The target is an IS5/IS1182 family transposase from bacteria, possibly a single domain of it.

Target sequence: MKAFKRYRDYGFFDQDIRLTKLSKLGDPLEKLNQGVDFELFRKVLENGFEKVAKGKGGRRPFDYVMMFKILILQRYYNLSDDQIEYQIKDRMSFMRFLNLTISDDIPDSKTVWNFREQMVNLELVDLVFDLFFKRIRTFRTCCK

Starting minibinder: MSLEEEVEEVVERVIEVAREVFEEFGDEQLTIGLVLLRFFLEFMYFYGSPEKFRENLRASREILEEVRQ

A model of the two together, with the target as the first chain:
Amino acid sequence: MKAFKRYRDYGFFDQDIRLTKLSKLGDPLEKLNQGVDFELFRKVLENGFEKVAKGKGGRRPFDYVMMFKILILQRYYNLSDDQIEYQIKDRMSFMRFLNLTISDDIPDSKTVWNFREQMVNLELVDLVFDLFFKRIRTFRTCCK
Amino acid sequence: MSLEEEVEEVVERVIEVAREVFEEFGDEQLTIGLVLLRFFLEFMYFYGSPEKFRENLRASREILEEVRQ
């Protein structure tokens, strides 16, 4: 497994704790949802995955935007595929971020892994990033 | 300079600019966008194509310069 030297190489991920100063603004996951409309990514994800899903038969996929947000949670909290499965079941803030209720199915670690591998194989990572770049440029400050 | 060193440099810069935007301008939305840019850069380094990632690093530097204007 290629961990991006997960925790040791970038003290910046320890800076997730330092983002607590932003938490005076409320729940940081809620702020992410409000600041970055993740539905922006839906069409790119759906179009990409529909190319492979169309030939595969009767599986019902999890919502693609929700699955992408799981990958964001993994990076934000530095969690393995097994850990994120457990944490979603255990934390109301994650369920709220993912728009899940207690009765909804939670993807298992294999499902998360497969989603990530398919995003890479379908070359969707760069497309999602391009959409994010366009969005962030609309956030311009009034810098003089 | 290695690709890993390049991404580390840009990520440090993103955090500096995010703090500046938050502390000097109080722009919540841009601050949160820059925080997410940091996570996207890691995602791209790990899972994106190397050629496109270099282009994305260049674009990230450009965004950081634009934000400071």

All structures and effects on binding below are computed estimates, and none has been tested experimentally.

Q: Binder E8 (helix 1) rests on target Y10. In helix 2, L37 packs against target F129 and F132, while E42 touches target F4 and forms a salt bridge with R75. Does E8M+L37W+E42T weaken the interaction?

A: Yes, the predicted interaction is far weaker, and no reliable bound pose emerges. Tryptophan may crowd the phenylalanines, but the blame cannot be assigned to one replacement.

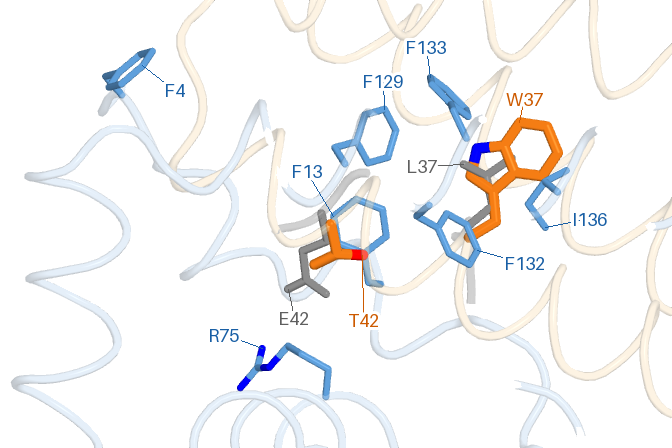
L37W and E42T near target F4, R75, F129 and F132, with old side chains gray, new ones orange and target residues blue. These views use one predicted model apiece and draw its polar contacts as dashes; a bond that most other predictions lack is treated as absent in the text.

Q: If L37D were made alone, at that same contact with target F129 and F132, would binding suffer?

A: Yes, predicted binding suffers badly, again without a dependable pose. Burying a charge against aromatic rings is probably costly.

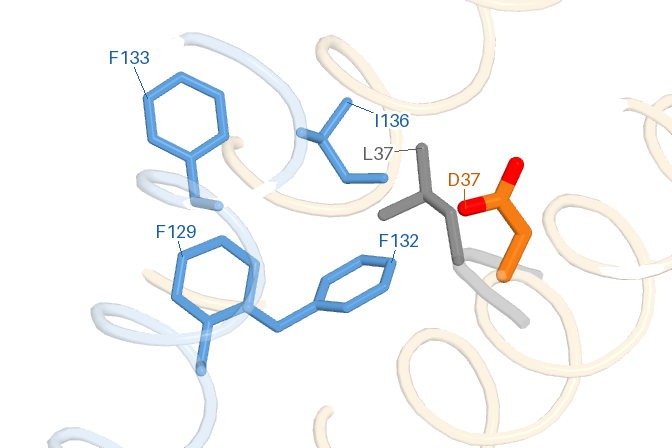
L37D beside target F129, F132, F133 and I136.

Q: Binder E66 (helix 3) forms a salt bridge with target R137. What would you expect E66T to do to binding?

A: Probably nothing, according to the prediction, so the starting design remains the current lead. Threonine only grazes target R140, and binder E62 also loses its bridge to R137. These charge pairs seem dispensable, though a new hydrogen bond from binder R38 to the target Y10 backbone may compensate.

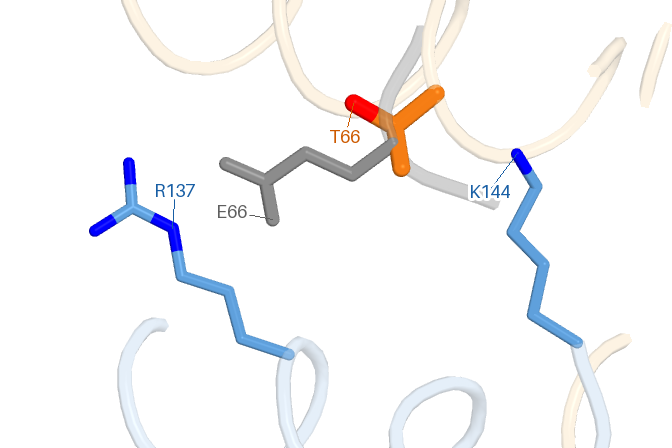
E66T with target R137 and K144.

Q: Binder G33 (helix 2) makes only faint contact with target F132, I136 and F139. Does G33Y weaken the interaction?

A: No, the modeled interaction tightens, and G33Y enters the current lead. Tyrosine packs against target F132, R135 and I136 and hydrogen-bonds to R135. Its ring likely fills space that glycine leaves empty.

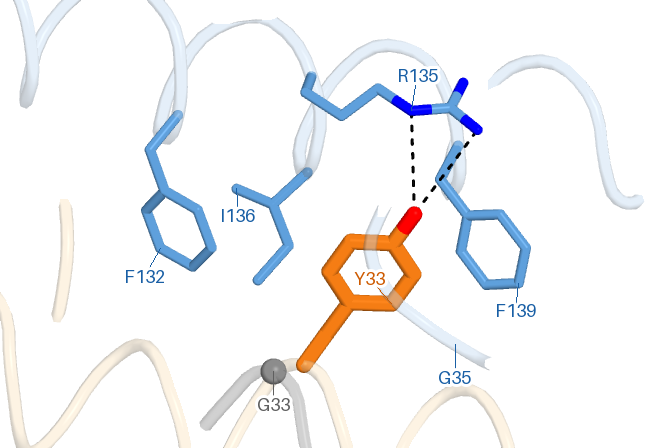
G33Y among target F132, R135, I136 and F139.

Q: Along binder helix 2, Y33 holds those contacts, R38 touches target F12, and F39 sits against target F68, I72, R75 and Y76. If Y33F+R38H+F39Y were made, would binding suffer?

A: Yes, predicted binding falls sharply. F33 packs broadly but cannot make the hydrogen bond, H38 merely brushes target R18, and Y39 loses target F68 and I72. That nonpolar recess may reject a hydroxyl, although any of the replacements could be responsible.

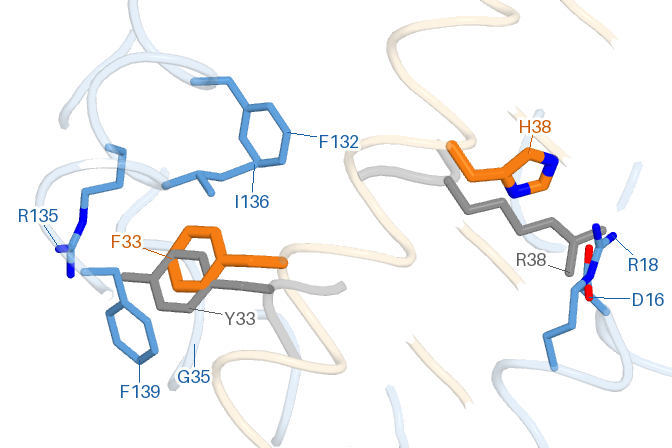
Y33F and R38H near target D16, R18, F132 and R135.

Q: Binder R19 (helix 1) lightly touches target R18. What would you expect from R19I?

A: Probably weaker binding, the model says. Isoleucine packs against target R18, but the pose shifts: helix 1 gains contacts with target I136 and R140, while helix 2 loses some with L32, I136 and F139. The rearrangement may cost more than the local packing earns.

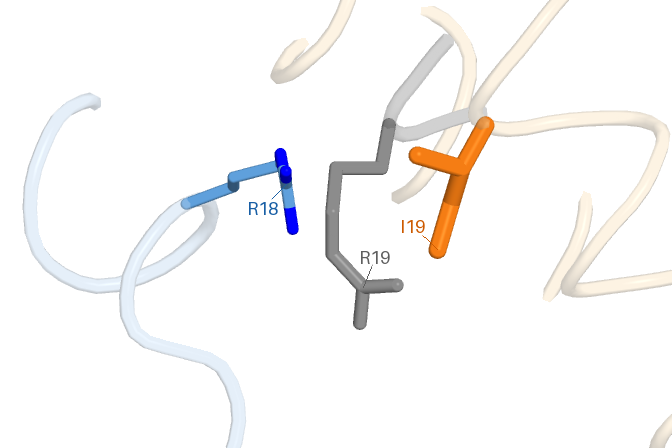
R19I near target R18, with the old binder overlaid on the new pose.

Q: Binder F43 (helix 2) lies against target L71 and V125. Does F43I weaken the interaction?

A: Yes, greatly in the prediction, which finds no trustworthy pose. Isoleucine is also hydrophobic, but its shorter, branched shape probably cannot stand in for the ring.

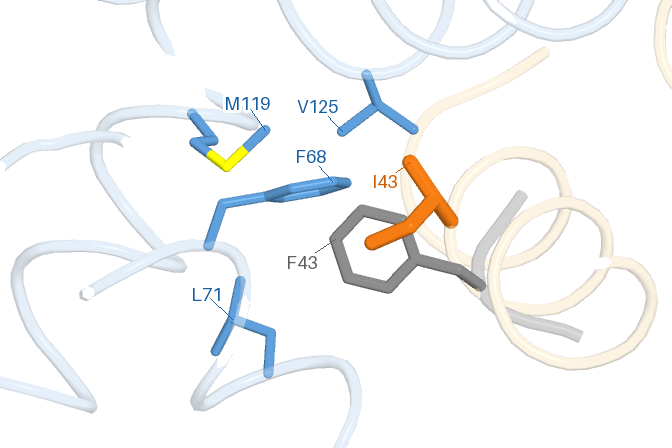
F43I, overlaid on the earlier pose, with target F68, L71, M119 and V125.

Q: Binder F40 (helix 2) nestles among target F41, F68, V128, F129 and F132. If F40V were made, would binding suffer?

A: Yes, computed binding drops steeply. Of those partners, valine reaches only F129, likely leaving a hole in a largely aromatic pocket.

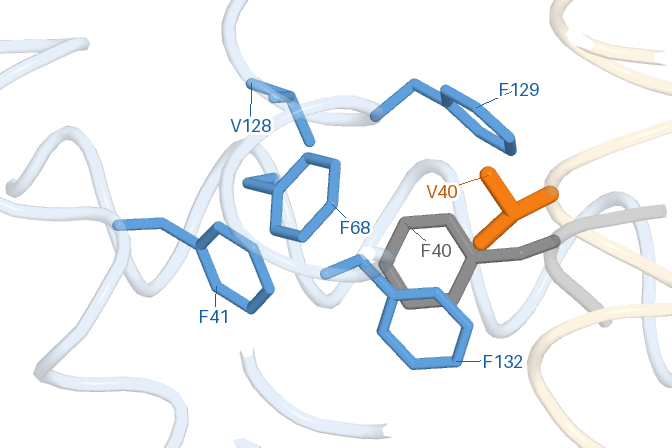
F40V with target F41, F68, V128, F129 and F132.

Q: Binder Y47 (helix 2) covers target R116, V120 and V125. What would you expect Y47A to do?

A: Probably weaken binding, and the predicted loss is large. Alanine scarcely reaches target V120, and hydrogen bonds from binder Q29 and S49 disappear too. The tyrosine seems to secure this end of the helix.

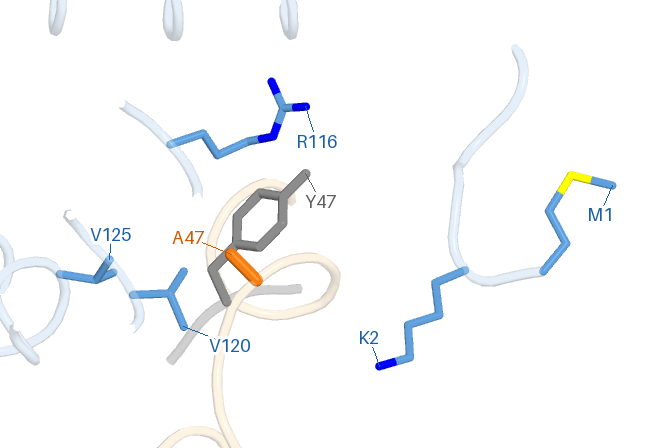
Y47A near target R116, V120 and V125.

Q: Binder E4 (helix 1) just skims target Y7. Does E4A weaken the interaction?

A: Yes, the modeled interaction weakens. Alanine makes no lasting target contact, and elsewhere one backbone hydrogen bond is traded for another. The contacts do not explain the decline.

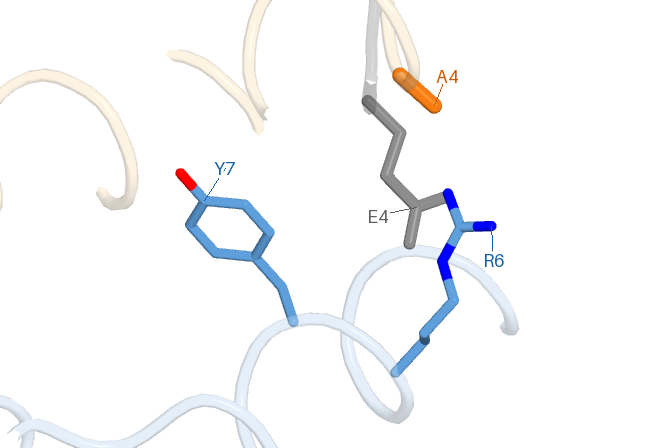
E4A near target R6 and Y7.

Q: Binder F22 (helix 1) leans on target L22 and L25. If F22Q were made, would binding suffer?

A: No, predicted binding actually improves, and F22Q joins G33Y in the current lead. Glutamine only brushes target T20, L22 and L25, but binder I15 now packs against target D16 and L19, and binder T31 against target T20. Removing the ring may let its neighbors settle closer.

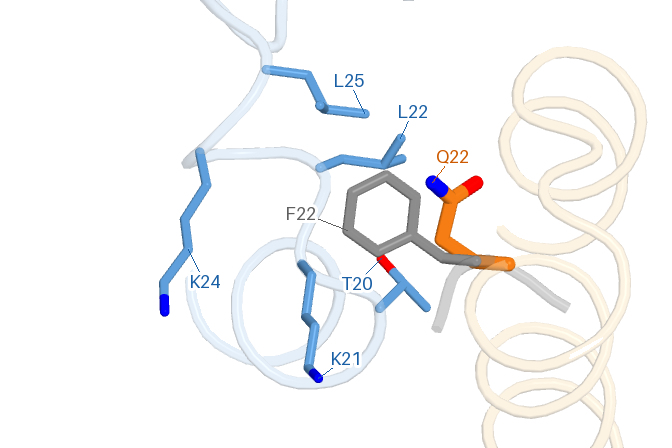
F22Q with target T20, L22 and L25.

Q: Binder Y33 now touches target V36, F132, R135 and I136. Binder Y47 still covers target R116, V120 and V125, and A59 (helix 3) meets target F133. What would you expect from Y33F+Y47R+A59T?

A: Probably much weaker binding, with no reliable pose predicted. Arginine beside target R116 could be repelled, but the round does not isolate it. Nor has Y33F been tried alone.

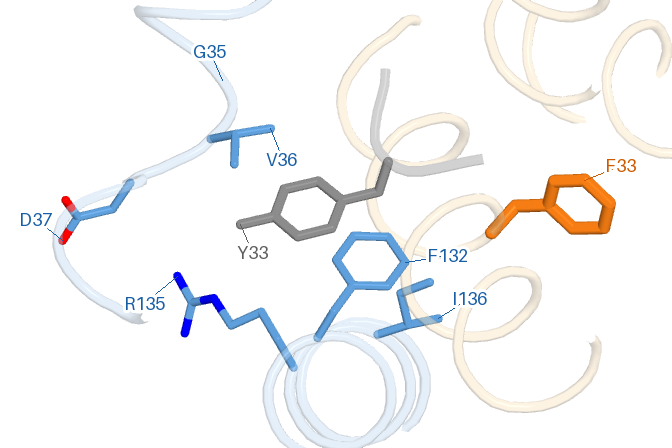
Y33F, overlaid on the earlier pose, with target V36, F132, R135 and I136.

Q: Binder E23 (helix 1) forms a salt bridge with target K21. In helix 3, S60 grazes target F129 and F133, and I63 packs against target F133 and R137. Does E23Y+S60Y+I63A weaken the interaction?

A: Yes, the predicted interaction is far weaker. The pose shifts, Y23 meets target F139, Y60 packs against target F129 and F133, and A63 keeps only F133. Binder I15 loses its recently gained contacts. Added bulk may displace the binder, but the individual effects are unknown.

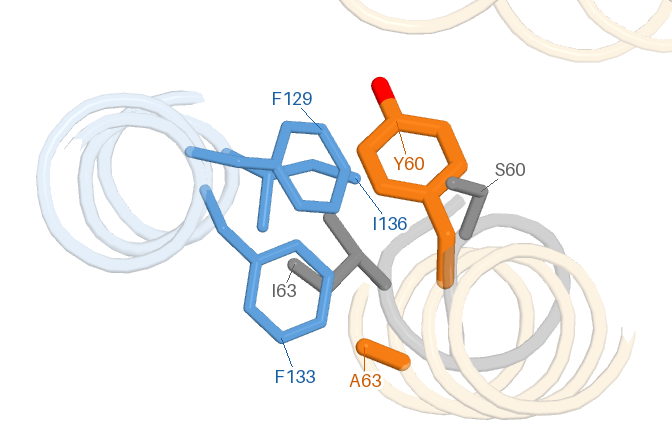
S60Y and I63A near target F129, F133 and I136, with the old binder overlaid on the new pose.

Q: Binder G26, in a loop, has no steady target contact. Binder E42 touches target F4 and F12 and pairs with R75, while I63 rests on target F133 and R137. If G26D+E42W+I63F were made, would binding suffer?

A: No, computed binding improves, and all three pass into the current lead. D26 stays clear of the target, W42 packs against target Y7, and F63 adds target I136 to its partners. Binder F43 also gains target F68 and M119. Broader aromatic packing plausibly outweighs the lost salt bridge, though no single replacement can claim the gain.

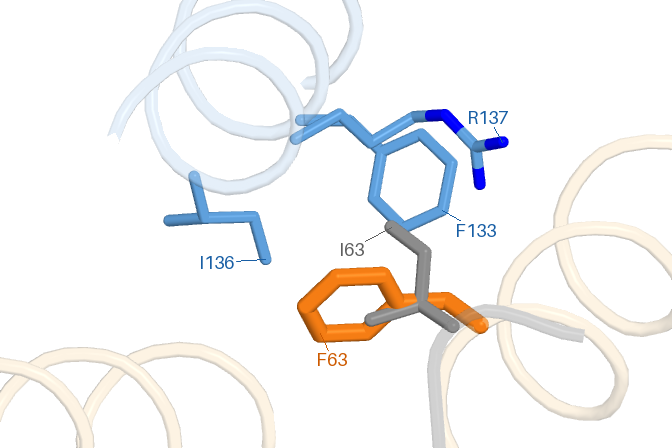
I63F against target F133, I136 and R137.

Q: Binder F46 (helix 2) lies on target Y7. What would you expect F46M to do?

A: Probably nothing: predicted binding holds, and the current lead stays. Methionine touches target K2 instead, while binder V7 and Y45 pick up target F4. This edge of the interface seems able to rearrange.

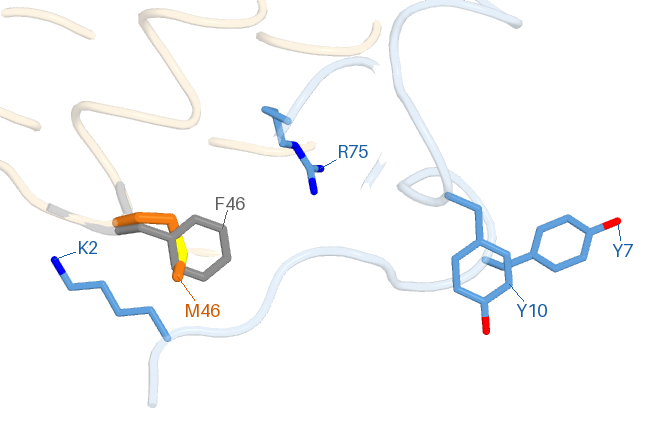
F46M near target K2, Y7, Y10 and R75.

Q: Binder F40 still sits among target F41, F68, V128, F129 and F132. Does F40K weaken the interaction?

A: Yes, severely in the model, leaving no credible pose. Like valine, lysine lacks the ring that fills this pocket, and it would probably bury a charge as well.

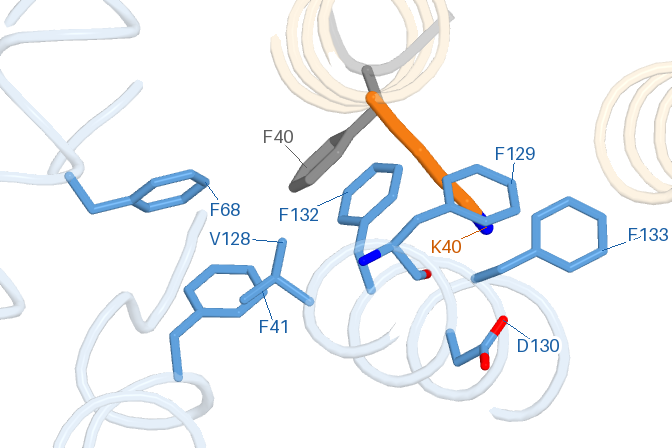
F40K, overlaid on the earlier pose, with target F41, F68, V128, F129 and F132.

Q: Binder F43 now touches target F68, L71, M119 and V125. If F43D were made, would binding suffer?

A: Yes, predicted binding suffers. Aspartate gives up those partners for a hydrogen bond with target Y7 and a salt bridge with R75. These may soften the loss, which is milder than with F43I in an earlier design, but neither replacement seems to fill the ring's place.

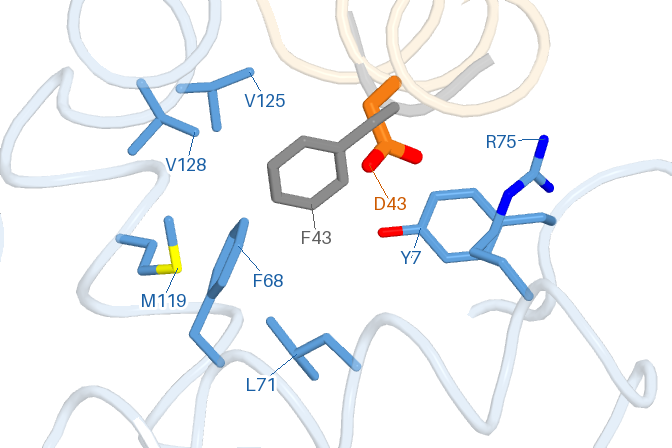
F43D with target Y7, F68, L71, R75, M119 and V125.

Q: Binder F63 packs against target F133, I136 and R137. What would you expect from F63W?

A: Probably no change in predicted binding, so F63 stays. Tryptophan keeps the same partners and hydrogen-bonds to the target I136 backbone, but binder Y33 loses target V36 and R135. Gains and losses may cancel.

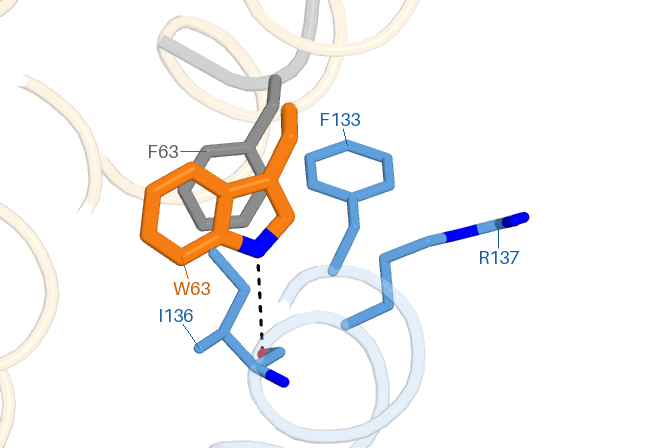
F63W against target F133, I136 and R137.

Q: Binder R19 now rests on target L19. Does R19E weaken the interaction?

A: No, the modeled interaction is essentially unaffected, and R19 stays. Glutamate forms a salt bridge with target K21, while binder T31 and R38 lose packing against target T20 and F12. Considering R19I as well, this position appears to accept either charge more readily than a branched hydrophobic residue.

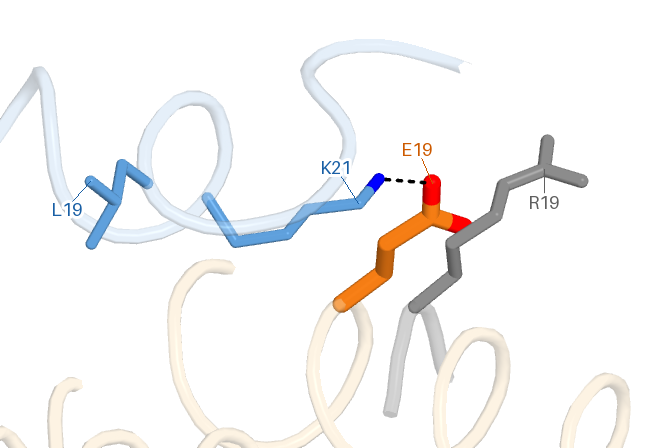
R19E near target L19 and K21.

The best design is the current lead, F22Q+G26D+G33Y+E42W+I63F. It is predicted to bind far better than the starting design, with a confidently modeled interface.

Final sequence: MSLEEEVEEVVERVIEVAREVQEEFDDEQLTIYLVLLRFFLWFMYFYGSPEKFRENLRASREFLEEVRQ

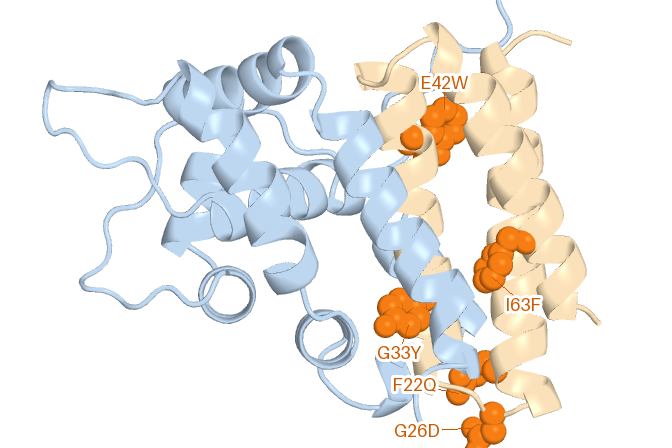
The final complex, with the target pale blue, the binder pale orange and side chains that differ from the start as orange spheres.

The predictions favor a binder whose helix 2 lays large, mostly hydrophobic side chains against this target. They favor phenylalanine at binder position 40, among target F41, F68, V128, F129 and F132, and at 43, against target L71 and V125. They also favor leucine at 37, beside target F132, and tyrosine at both 47, over target R116 and V120, and 33, against target F132, R135 and I136. Keeping binder F39 and using aromatic residues at 42 and 63 is supported less firmly, by combined replacements.

Toward the edges, the predictions prefer glutamine to phenylalanine at binder position 22 and glutamate to alanine at 4, and they tolerate M46, W63, T66 and either charge at 19. They disfavor shrinking the side chains at 40, 43 and 47, placing charges at 37, 40 or 43, and putting isoleucine at 19. A new salt bridge is not expected to make up for an emptied hydrophobic pocket.